# Minibinder mutations against an Acrobeloides nanus globin

The target is a globin family profile domain-containing protein from Acrobeloides nanus.

Target sequence (possibly one domain of the protein): MTTPSEVKYICKRSLESAKIGTDEAAAKQTGLDFYKYLFANYPELRVYFKGAENFSANEIQQSDRFQHQGQQILLDCNTLANTFDDQIKFKTHARETVHRHMTNVDPSLWSVFFTVFIGFLGTKMTMDGATKHAWTTIGKVFAEECNRYLKDLGLPTS

Starting binder: NEEREKRESYDFTIMLLVIGYIETVKALEEEIEYGNDEEIIEAFIKLLEKLSKKLKYYLKLYRGID

The predicted pose of the binder on its target:
Amino acid sequence: MTTPSEVKYICKRSLESAKIGTDEAAAKQTGLDFYKYLFANYPELRVYFKGAENFSANEIQQSDRFQHQGQQILLDCNTLANTFDDQIKFKTHARETVHRHMTNVDPSLWSVFFTVFIGFLGTKMTMDGATKHAWTTIGKVFAEECNRYLKDLGLPTS
Amino acid sequence: NEEREKRESYDFTIMLLVIGYIETVKALEEEIEYGNDEEIIEAFIKLLEKLSKKLKYYLKLYRGID
């Protein structure tokens, strides 16, 4: 059984290797790389991004849209990792994430996000089973707290 | 800023629905081929139906699909 402190350590190490969340400039570039990864691995997404349906990697690189979205996503992942050994801080951030940006996000989809995120990390570092398990654990605990928050608010959980 | 954040949230939701659908199809195909557990297969089929309905709802509501 991997402890919360071990999960935090493993995930922080992976983020340092991928240069996520420790420097705003690095987080911006990693966020752009995340969207390049998304469109390369899920080309079916392109039709849903009006105005960017045919973007090359260079056009993604120049996009304020994908820079902002990508940076925000990756900084949130950094906060989840850094707080995983502090139940109150982790749950507070999870609820803040749901409240701030994602009351429209279906809570059943958070495991999908972390699966994609783990795949992306594998492009930035050598992925091993321990790192994959640690991020999967964060994703499970995050999704559970988001569901509890939506239920407390009387909103659909799925 | 609020309009940008709302658009980004809807883009994010649609992104996850599409990816979730694609990955669920892959998982269903693997279960049919290797595991063949009827309860797991039925759970994936129900999930695909749910994802399809949610995707149609969000596309109609926020992207103006004609």
């Amino acid at each position: 059984m991997t402890t919360p402190s071990e999960v935090k350590y493993i995930c922080k190490r992976s983020l340092e290797s991928a240069k996520i969340g420790t420097d705003e400039a690095a987080a911006k570039q990693t966020g752009l790389d995340f969207y390049k990864y998304l469109f390369a691995n899920y080309p079916e997404l392109r039709v849903y991004f009006k105005g960017a349906e045919n973007f090359s990697a260079n056009e993604i690189q120049q996009s304020d849209r994908f820079q902002h979205q990508g940076q925000q996503i990756l900084l949130d992942c950094n906060t989840l990792a850094n707080t995983f050994d502090d139940q109150i801080k982790f749950k507070t951030h999870a609820r803040e994430t749901v409240h701030r940006h994602m009351t429209n996000v279906d809570p059943s989809l958070w495991s999908v996000f972390f699966t994609v995120f783990i795949g992306f990390l594998g492009t930035k570092m050598t992925m091993d089973g321990a790192t994959k398990h640690a991020w999967t654990t964060i994703g499970k605990v995050f999704a559970e707290e988001c569901n509890r928050y939506l239920k407390d608010l009387g909103l659909p959980t799925s | 800023n609020e309009e940008r954040e709302k658009r980004e949230s809807y883009d994010f939701t649609i992104m996850l629905l599409v990816i979730g659908y694609i990955e669920t199809v892959k998982a269903l195909e693997e279960e049919i081929e290797y595991g063949n557990d009827e309860e797991i297969i039925e759970a994936f089929i129900k999930l695909l139906e749910k994802l399809s309905k949610k995707l149609k709802y969000y596309l109609k509501l926020y992207r103006g699909i004609d």

All structures and binding effects here are computed predictions that only experiments could confirm.

## Trial 1: M15E and E23Q

M15E with E23Q, both in the binder's first helix, scores far below the starting design, which remains the template. Met15 lies against the target's Leu38 and Leu45, while Glu23 hydrogen bonds to target Tyr42. The variant cannot be placed reliably, so its contacts are unknown. Burying a charge between leucines is a likely cost, though the two mutations are not tested separately.

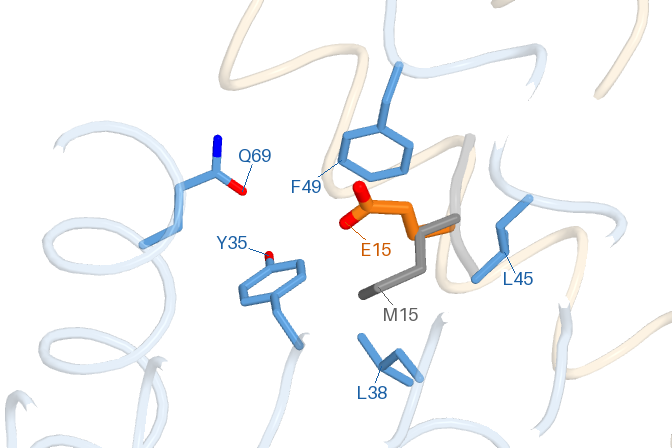
M15E, overlaid on the template's pose, with the old side chain gray, the new one orange and target Tyr35, Leu38, Leu45, Phe49 and Gln69 blue. These views use one predicted model apiece and draw its polar contacts as dashes; a bond that most other predictions lack is treated as absent in the text.

## Trial 2: R7Y and K54N

The pair R7Y and K54N scores level with the template and is not kept. In the first helix, Tyr7 rests against target Arg65, removing a close approach of like charges. In the second, Asn54 gives up lysine's salt bridge to target Asp106 and only grazes Asn104. A few contacts also appear elsewhere, including binder Leu16 against target Trp110. The effects may cancel, or each may be small.

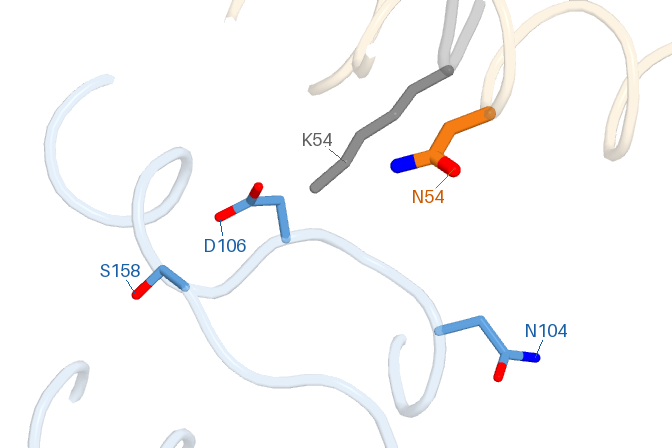
K54N beside target Asn104, Asp106 and Ser158.

## Trial 3: I22N

I22N gives a poorer predicted binder and is dropped. Ile22, in the first helix, touches the target's Tyr42 and Glu44. Asn22 hydrogen bonds to Glu44 but leaves Tyr42, and the binder's neighbouring Glu23 loses both its hydrogen bond and its packing with that tyrosine. The new polar contact apparently cannot repay the disruption around the ring.

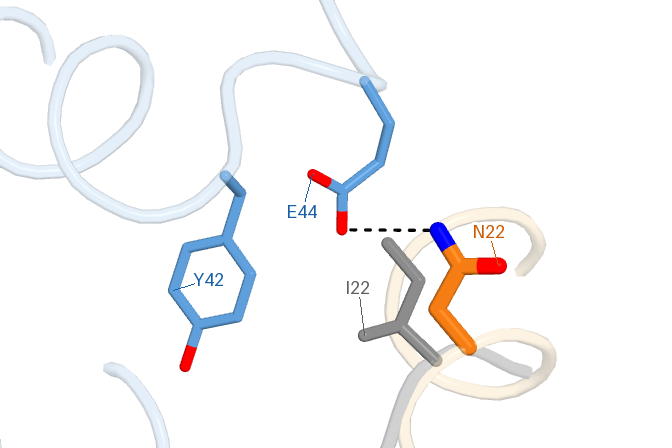
I22N with target Tyr42 and Glu44.

## Trial 4: K54R and R63V

Combining K54R and R63V in the second helix leaves predicted binding about the same, and the template stands. Arg54 retains the positive charge, yet loses the salt bridge to target Asp106 and finds no lasting partner. Binder position 63 has no stable contact with the target as either arginine or valine. The bridge therefore seems dispensable.

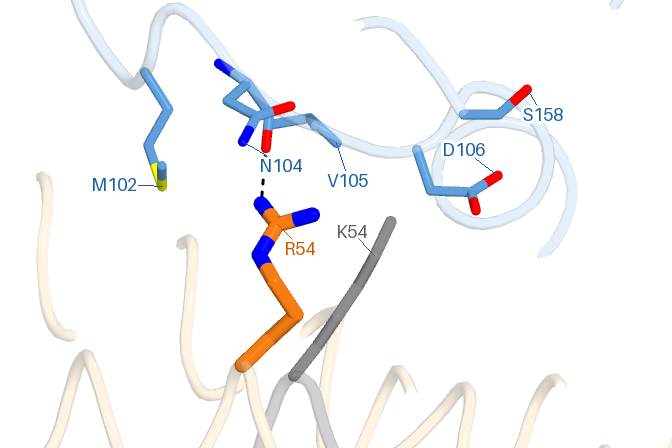
K54R near target Met102, Asn104, Val105, Asp106 and Ser158.

## Trial 5: T13Q

T13Q brings neither a predicted gain nor a loss and is not adopted. Thr13, in the first helix, hydrogen bonds to the backbone of target Asn104. The longer glutamine instead lies against Asn104 and Val105 in that loop, plausibly an even trade of a polar bond for packing.

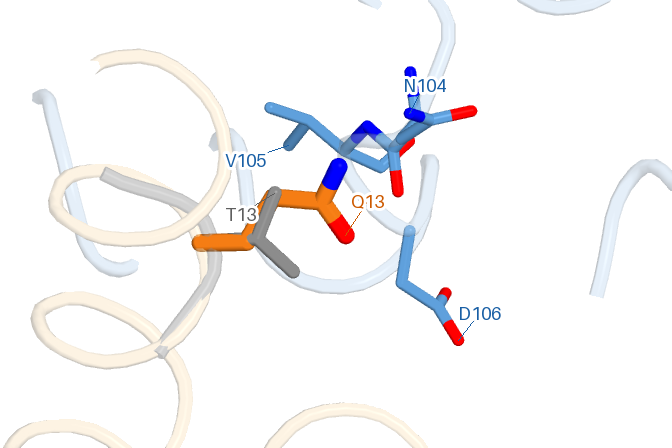
T13Q alongside target Asn104, Val105 and Asp106.

## Trial 6: R4K

With R4K, the design scores about the same, so the template keeps Arg4. This arginine, near the start of the first helix, leans on target His68, whereas lysine makes no persistent contact. Elsewhere, binder Lys50 gains a hydrogen bond to the backbone of target Ser158. The His68 contact appears minor or easily offset.

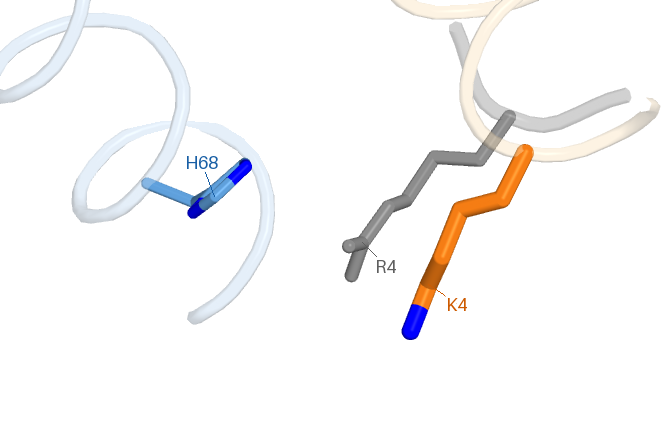
R4K next to target His68.

## Trial 7: F12Y

F12Y scores on a par with the template and is not carried forward. Phe12 reaches from the first helix into a hydrophobic pocket formed by target Ile73, Val105, Trp110 and Phe113. Tyr12 keeps Ile73 but otherwise meets Gln69, His101 and Met102, while binder Leu16 picks up target Trp110. The hydroxyl may steer the ring toward more polar surroundings, where it still finds enough packing.

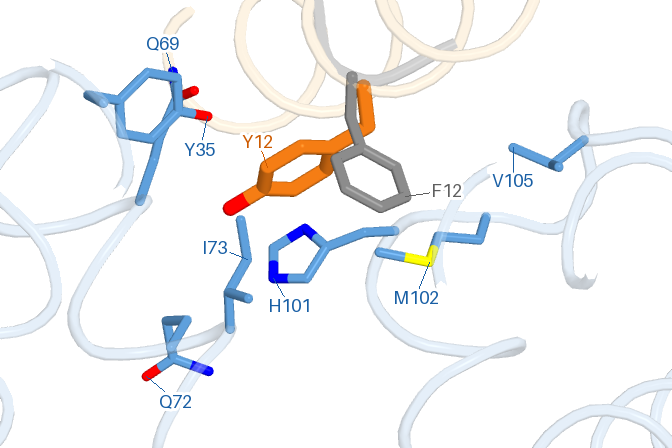
F12Y among target residues including Gln69, Ile73, His101, Met102 and Val105.

## Trial 8: D11E and I19V

D11E together with I19V is a predicted gain, and both first-helix mutations enter the template. Glu11 preserves aspartate's contact with target Phe49 and its salt bridge to Arg65, and the longer side chain adds a hydrogen bond to Gln69. Val19 stays against target Tyr42, Leu45 and Val112 but no longer reaches Val116.

In the second helix, binder Tyr62 now hydrogen bonds to the backbone of target Tyr48 and Lys50 and rests against that lysine. The added polar contacts could explain the gain, but neither mutation can be credited alone.

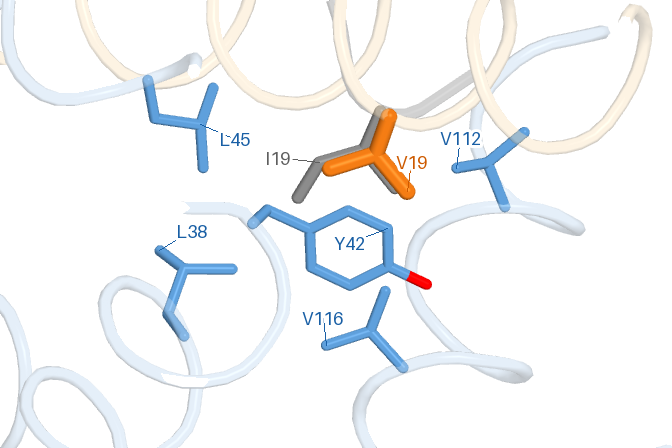
I19V with target Leu38, Tyr42, Leu45, Val112 and Val116.

## Trial 9: E11A

E11A causes a large predicted loss, and Glu11 stays. The variant has no dependable modelled placement on the target. A methyl group cannot reproduce glutamate's salt bridge to target Arg65 or its hydrogen bond to Gln69, and it offers Phe49 less surface. This suggests that position 11 anchors the binder.

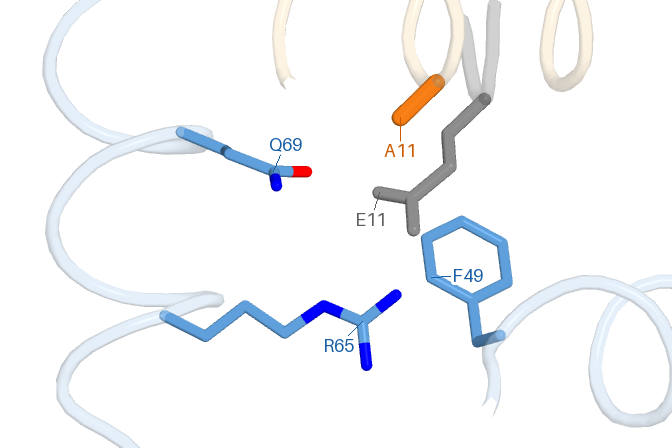
E11A with target Phe49, Arg65 and Gln69.

## Trial 10: S9A

Predicted binding is essentially unchanged by S9A, which is not retained. In the current template, Ser9 of the first helix hydrogen bonds to target Asn104 and the backbone of His101. Ala9 simply sits against His101. The hydroxyl's bonds seem to add little, perhaps because they only replace bonds to water.

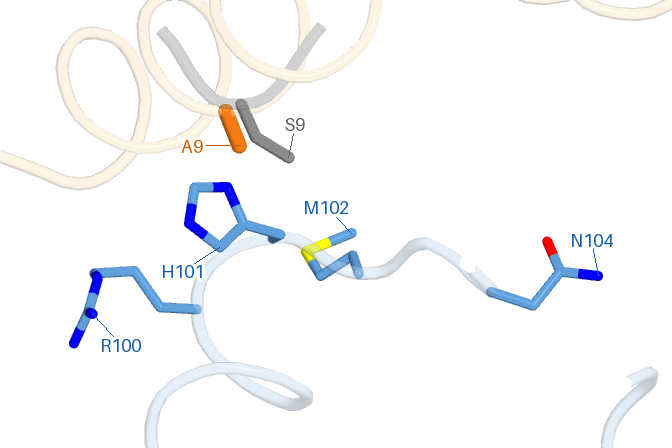
S9A near target Arg100, His101, Met102 and Asn104.

## Trial 11: T13V

T13V makes a better predicted binder and becomes the template. By this stage Thr13 only brushes target Met102, Asn104 and Val105. Valine, similar in shape but with a methyl in place of the hydroxyl, settles against Asn104 and Val105, and binder Lys6 gains contact with target Met102.

Glutamine reaches the same residues in trial 5 without a gain, albeit on an earlier template. A compact, nonpolar side chain may suit this spot because it packs without burying a polar group.

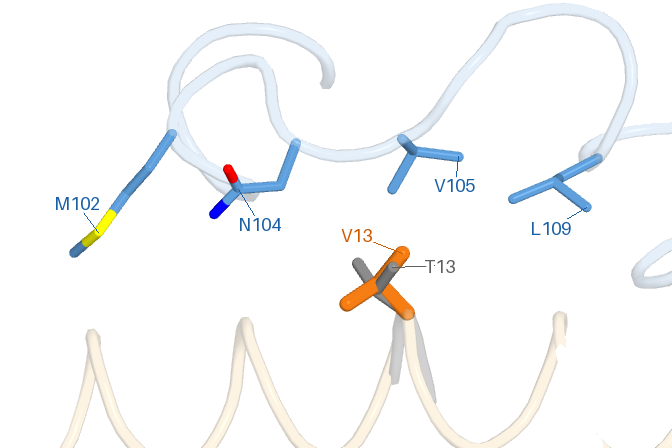
T13V beside target Met102, Asn104, Val105 and Leu109.

## Trial 12: I22L

I22L roughly matches the template, which keeps isoleucine. Leu22 holds the contact with target Glu44 and loses the one with Tyr42. Since asparagine loses it too, that direct contact alone is unlikely to explain trial 3. Staying hydrophobic, or leaving binder Glu23 bonded to the tyrosine, may matter more.

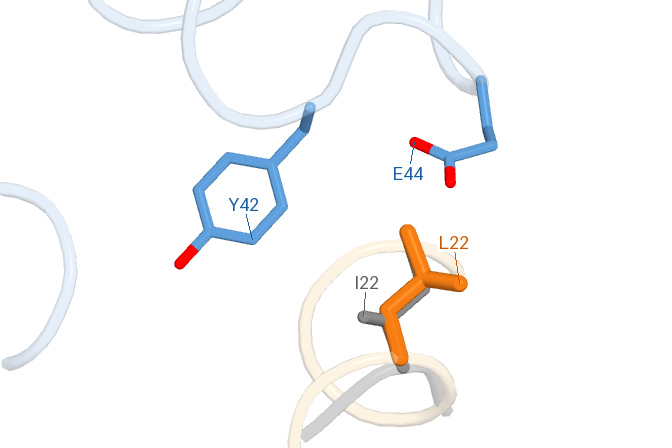
I22L with target Tyr42 and Glu44.

## Trial 13: E11Q

E11Q scores far below the template and is discarded. Gln11 still touches target Phe49 and hydrogen bonds to Arg65 and the Tyr48 backbone, but the salt bridge and the bond to Gln69 are gone. Binder Phe12 also loses target Ile73, and binder Tyr62 loses its hydrogen bonds with target Lys50. Glutamine is almost the size of glutamate, so the negative charge is probably what this position needs.

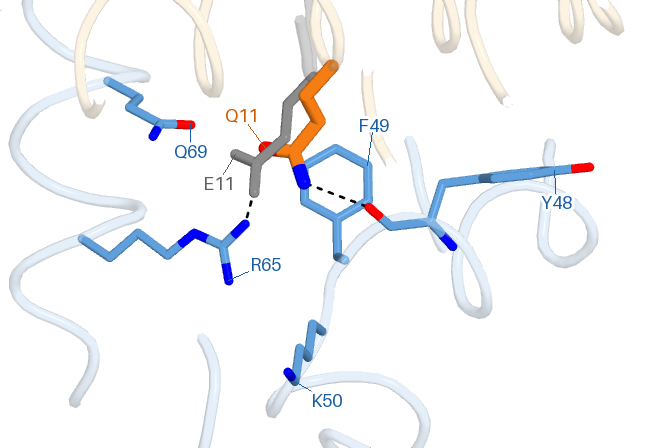
E11Q among target Tyr48, Phe49, Lys50, Arg65 and Gln69.

## Trial 14: E11S and K50R

E11S plus K50R yields a much poorer predicted binder, and neither is kept. The short, neutral Ser11 only skims target Phe49 and Gln69, with no bridge to Arg65, and binder Tyr62 loses its hydrogen bonds to target Tyr48 and Lys50. On the binder's second helix, Arg50 trades lysine's faint contact with target Ser158 for a salt bridge to Asp106. Given trials 9 and 13, removal of the carboxylate is the likelier cause.

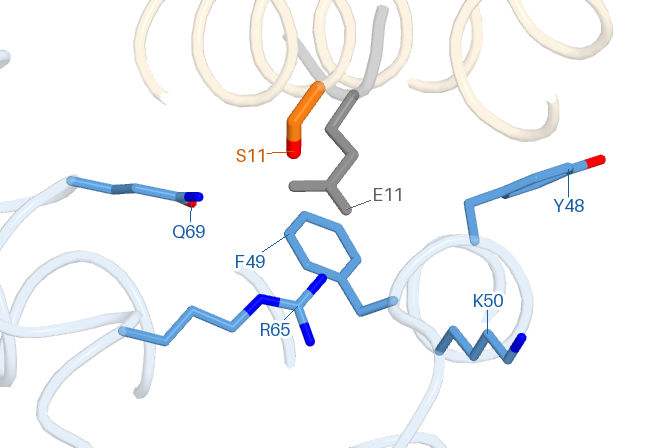
E11S with target Tyr48, Phe49, Lys50, Arg65 and Gln69.

## Trial 15: S9Y and M15L

Pairing S9Y with M15L produces a large predicted loss, leaving the template as it is. Tyr9 lies against target His101 and Thr103 without serine's hydrogen bond to the His101 backbone. Leu15 keeps methionine's partners, target Leu38 and Leu45, and adds Phe49. Meanwhile, binder Phe12 loses target His101 and Val105, and binder Lys6 loses target Met102.

Alanine is tolerated at position 9, so the missing hydrogen bond is an unlikely explanation. Tyrosine's bulk or leucine's branching may shift the helix, but this trial cannot tell which.

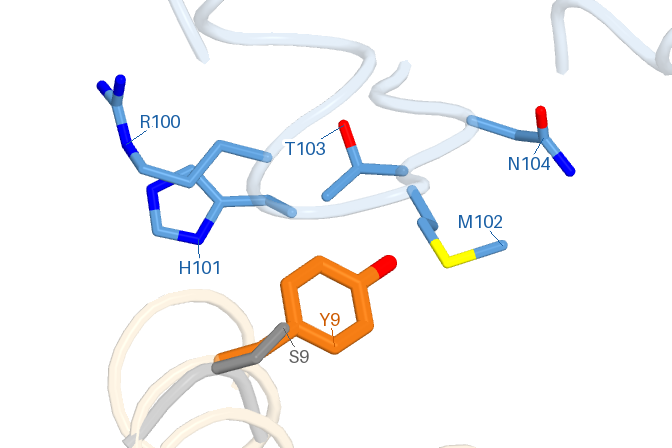
S9Y beside target Arg100, His101, Met102, Thr103 and Asn104.

## Trial 16: F12T and K54L

The F12T and K54L variant scores far below the template and is set aside. Thr12 reaches only target His101, abandoning Ile73, Val105, Trp110 and Phe113, and the binder's nearby Lys6 and Ser9 also lose interactions. Leu54 hardly meets target Asn104 and Asp106, forfeiting lysine's salt bridge to Asp106 and its hydrogen bond to the Ser158 backbone. Earlier variants tolerate losing that bridge, so the vacated pocket is the stronger suspect, although neither mutation is tested alone.

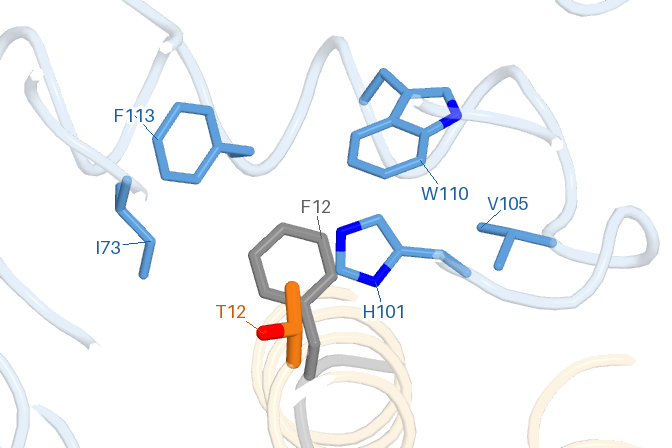
F12T with target Ile73, His101, Val105, Trp110 and Phe113.

## The final design

The best design is the template from trial 11. It carries D11E, T13V and I19V, scores far above the start and has a confidently predicted interface.

Final binder: NEEREKRESYEFVIMLLVVGYIETVKALEEEIEYGNDEEIIEAFIKLLEKLSKKLKYYLKLYRGID

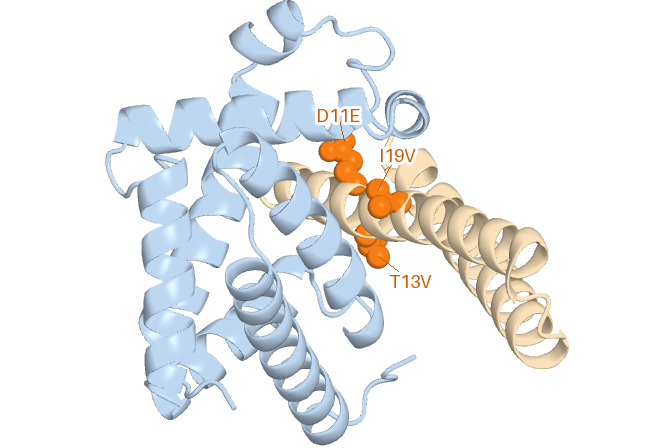
The whole final complex, with the target pale blue, the binder pale orange and the side chains changed by D11E, T13V and I19V as orange spheres.

## What this target wants from a binder

The predictions favor a hydrophobic face on the first helix with an acidic anchor at position 11. Glutamate there engages target Phe49, Arg65 and Gln69. Position 12 appears to need an aromatic ring, with phenylalanine and tyrosine about equal, and position 13 does best with valine against target Asn104 and Val105.

The face continues through binder Met15, against target Leu38 and Leu45, and binder Val19, against target Tyr42, Leu45 and Val112. Either isoleucine or leucine serves at position 22. The binder's Ile14, Leu16, Leu17 and Val18 add packing, and its Tyr62 bonds to the target backbone, but none of these is tested by mutation. Binder positions 4, 7, 54 and 63 look more forgiving.

Above all, the predictions argue against neutralizing position 11, and they also disfavor asparagine at 22. On the less certain evidence of paired mutations, they warn against a small polar residue at 12, a charge at 15, and a bulky residue at 9 combined with leucine at 15.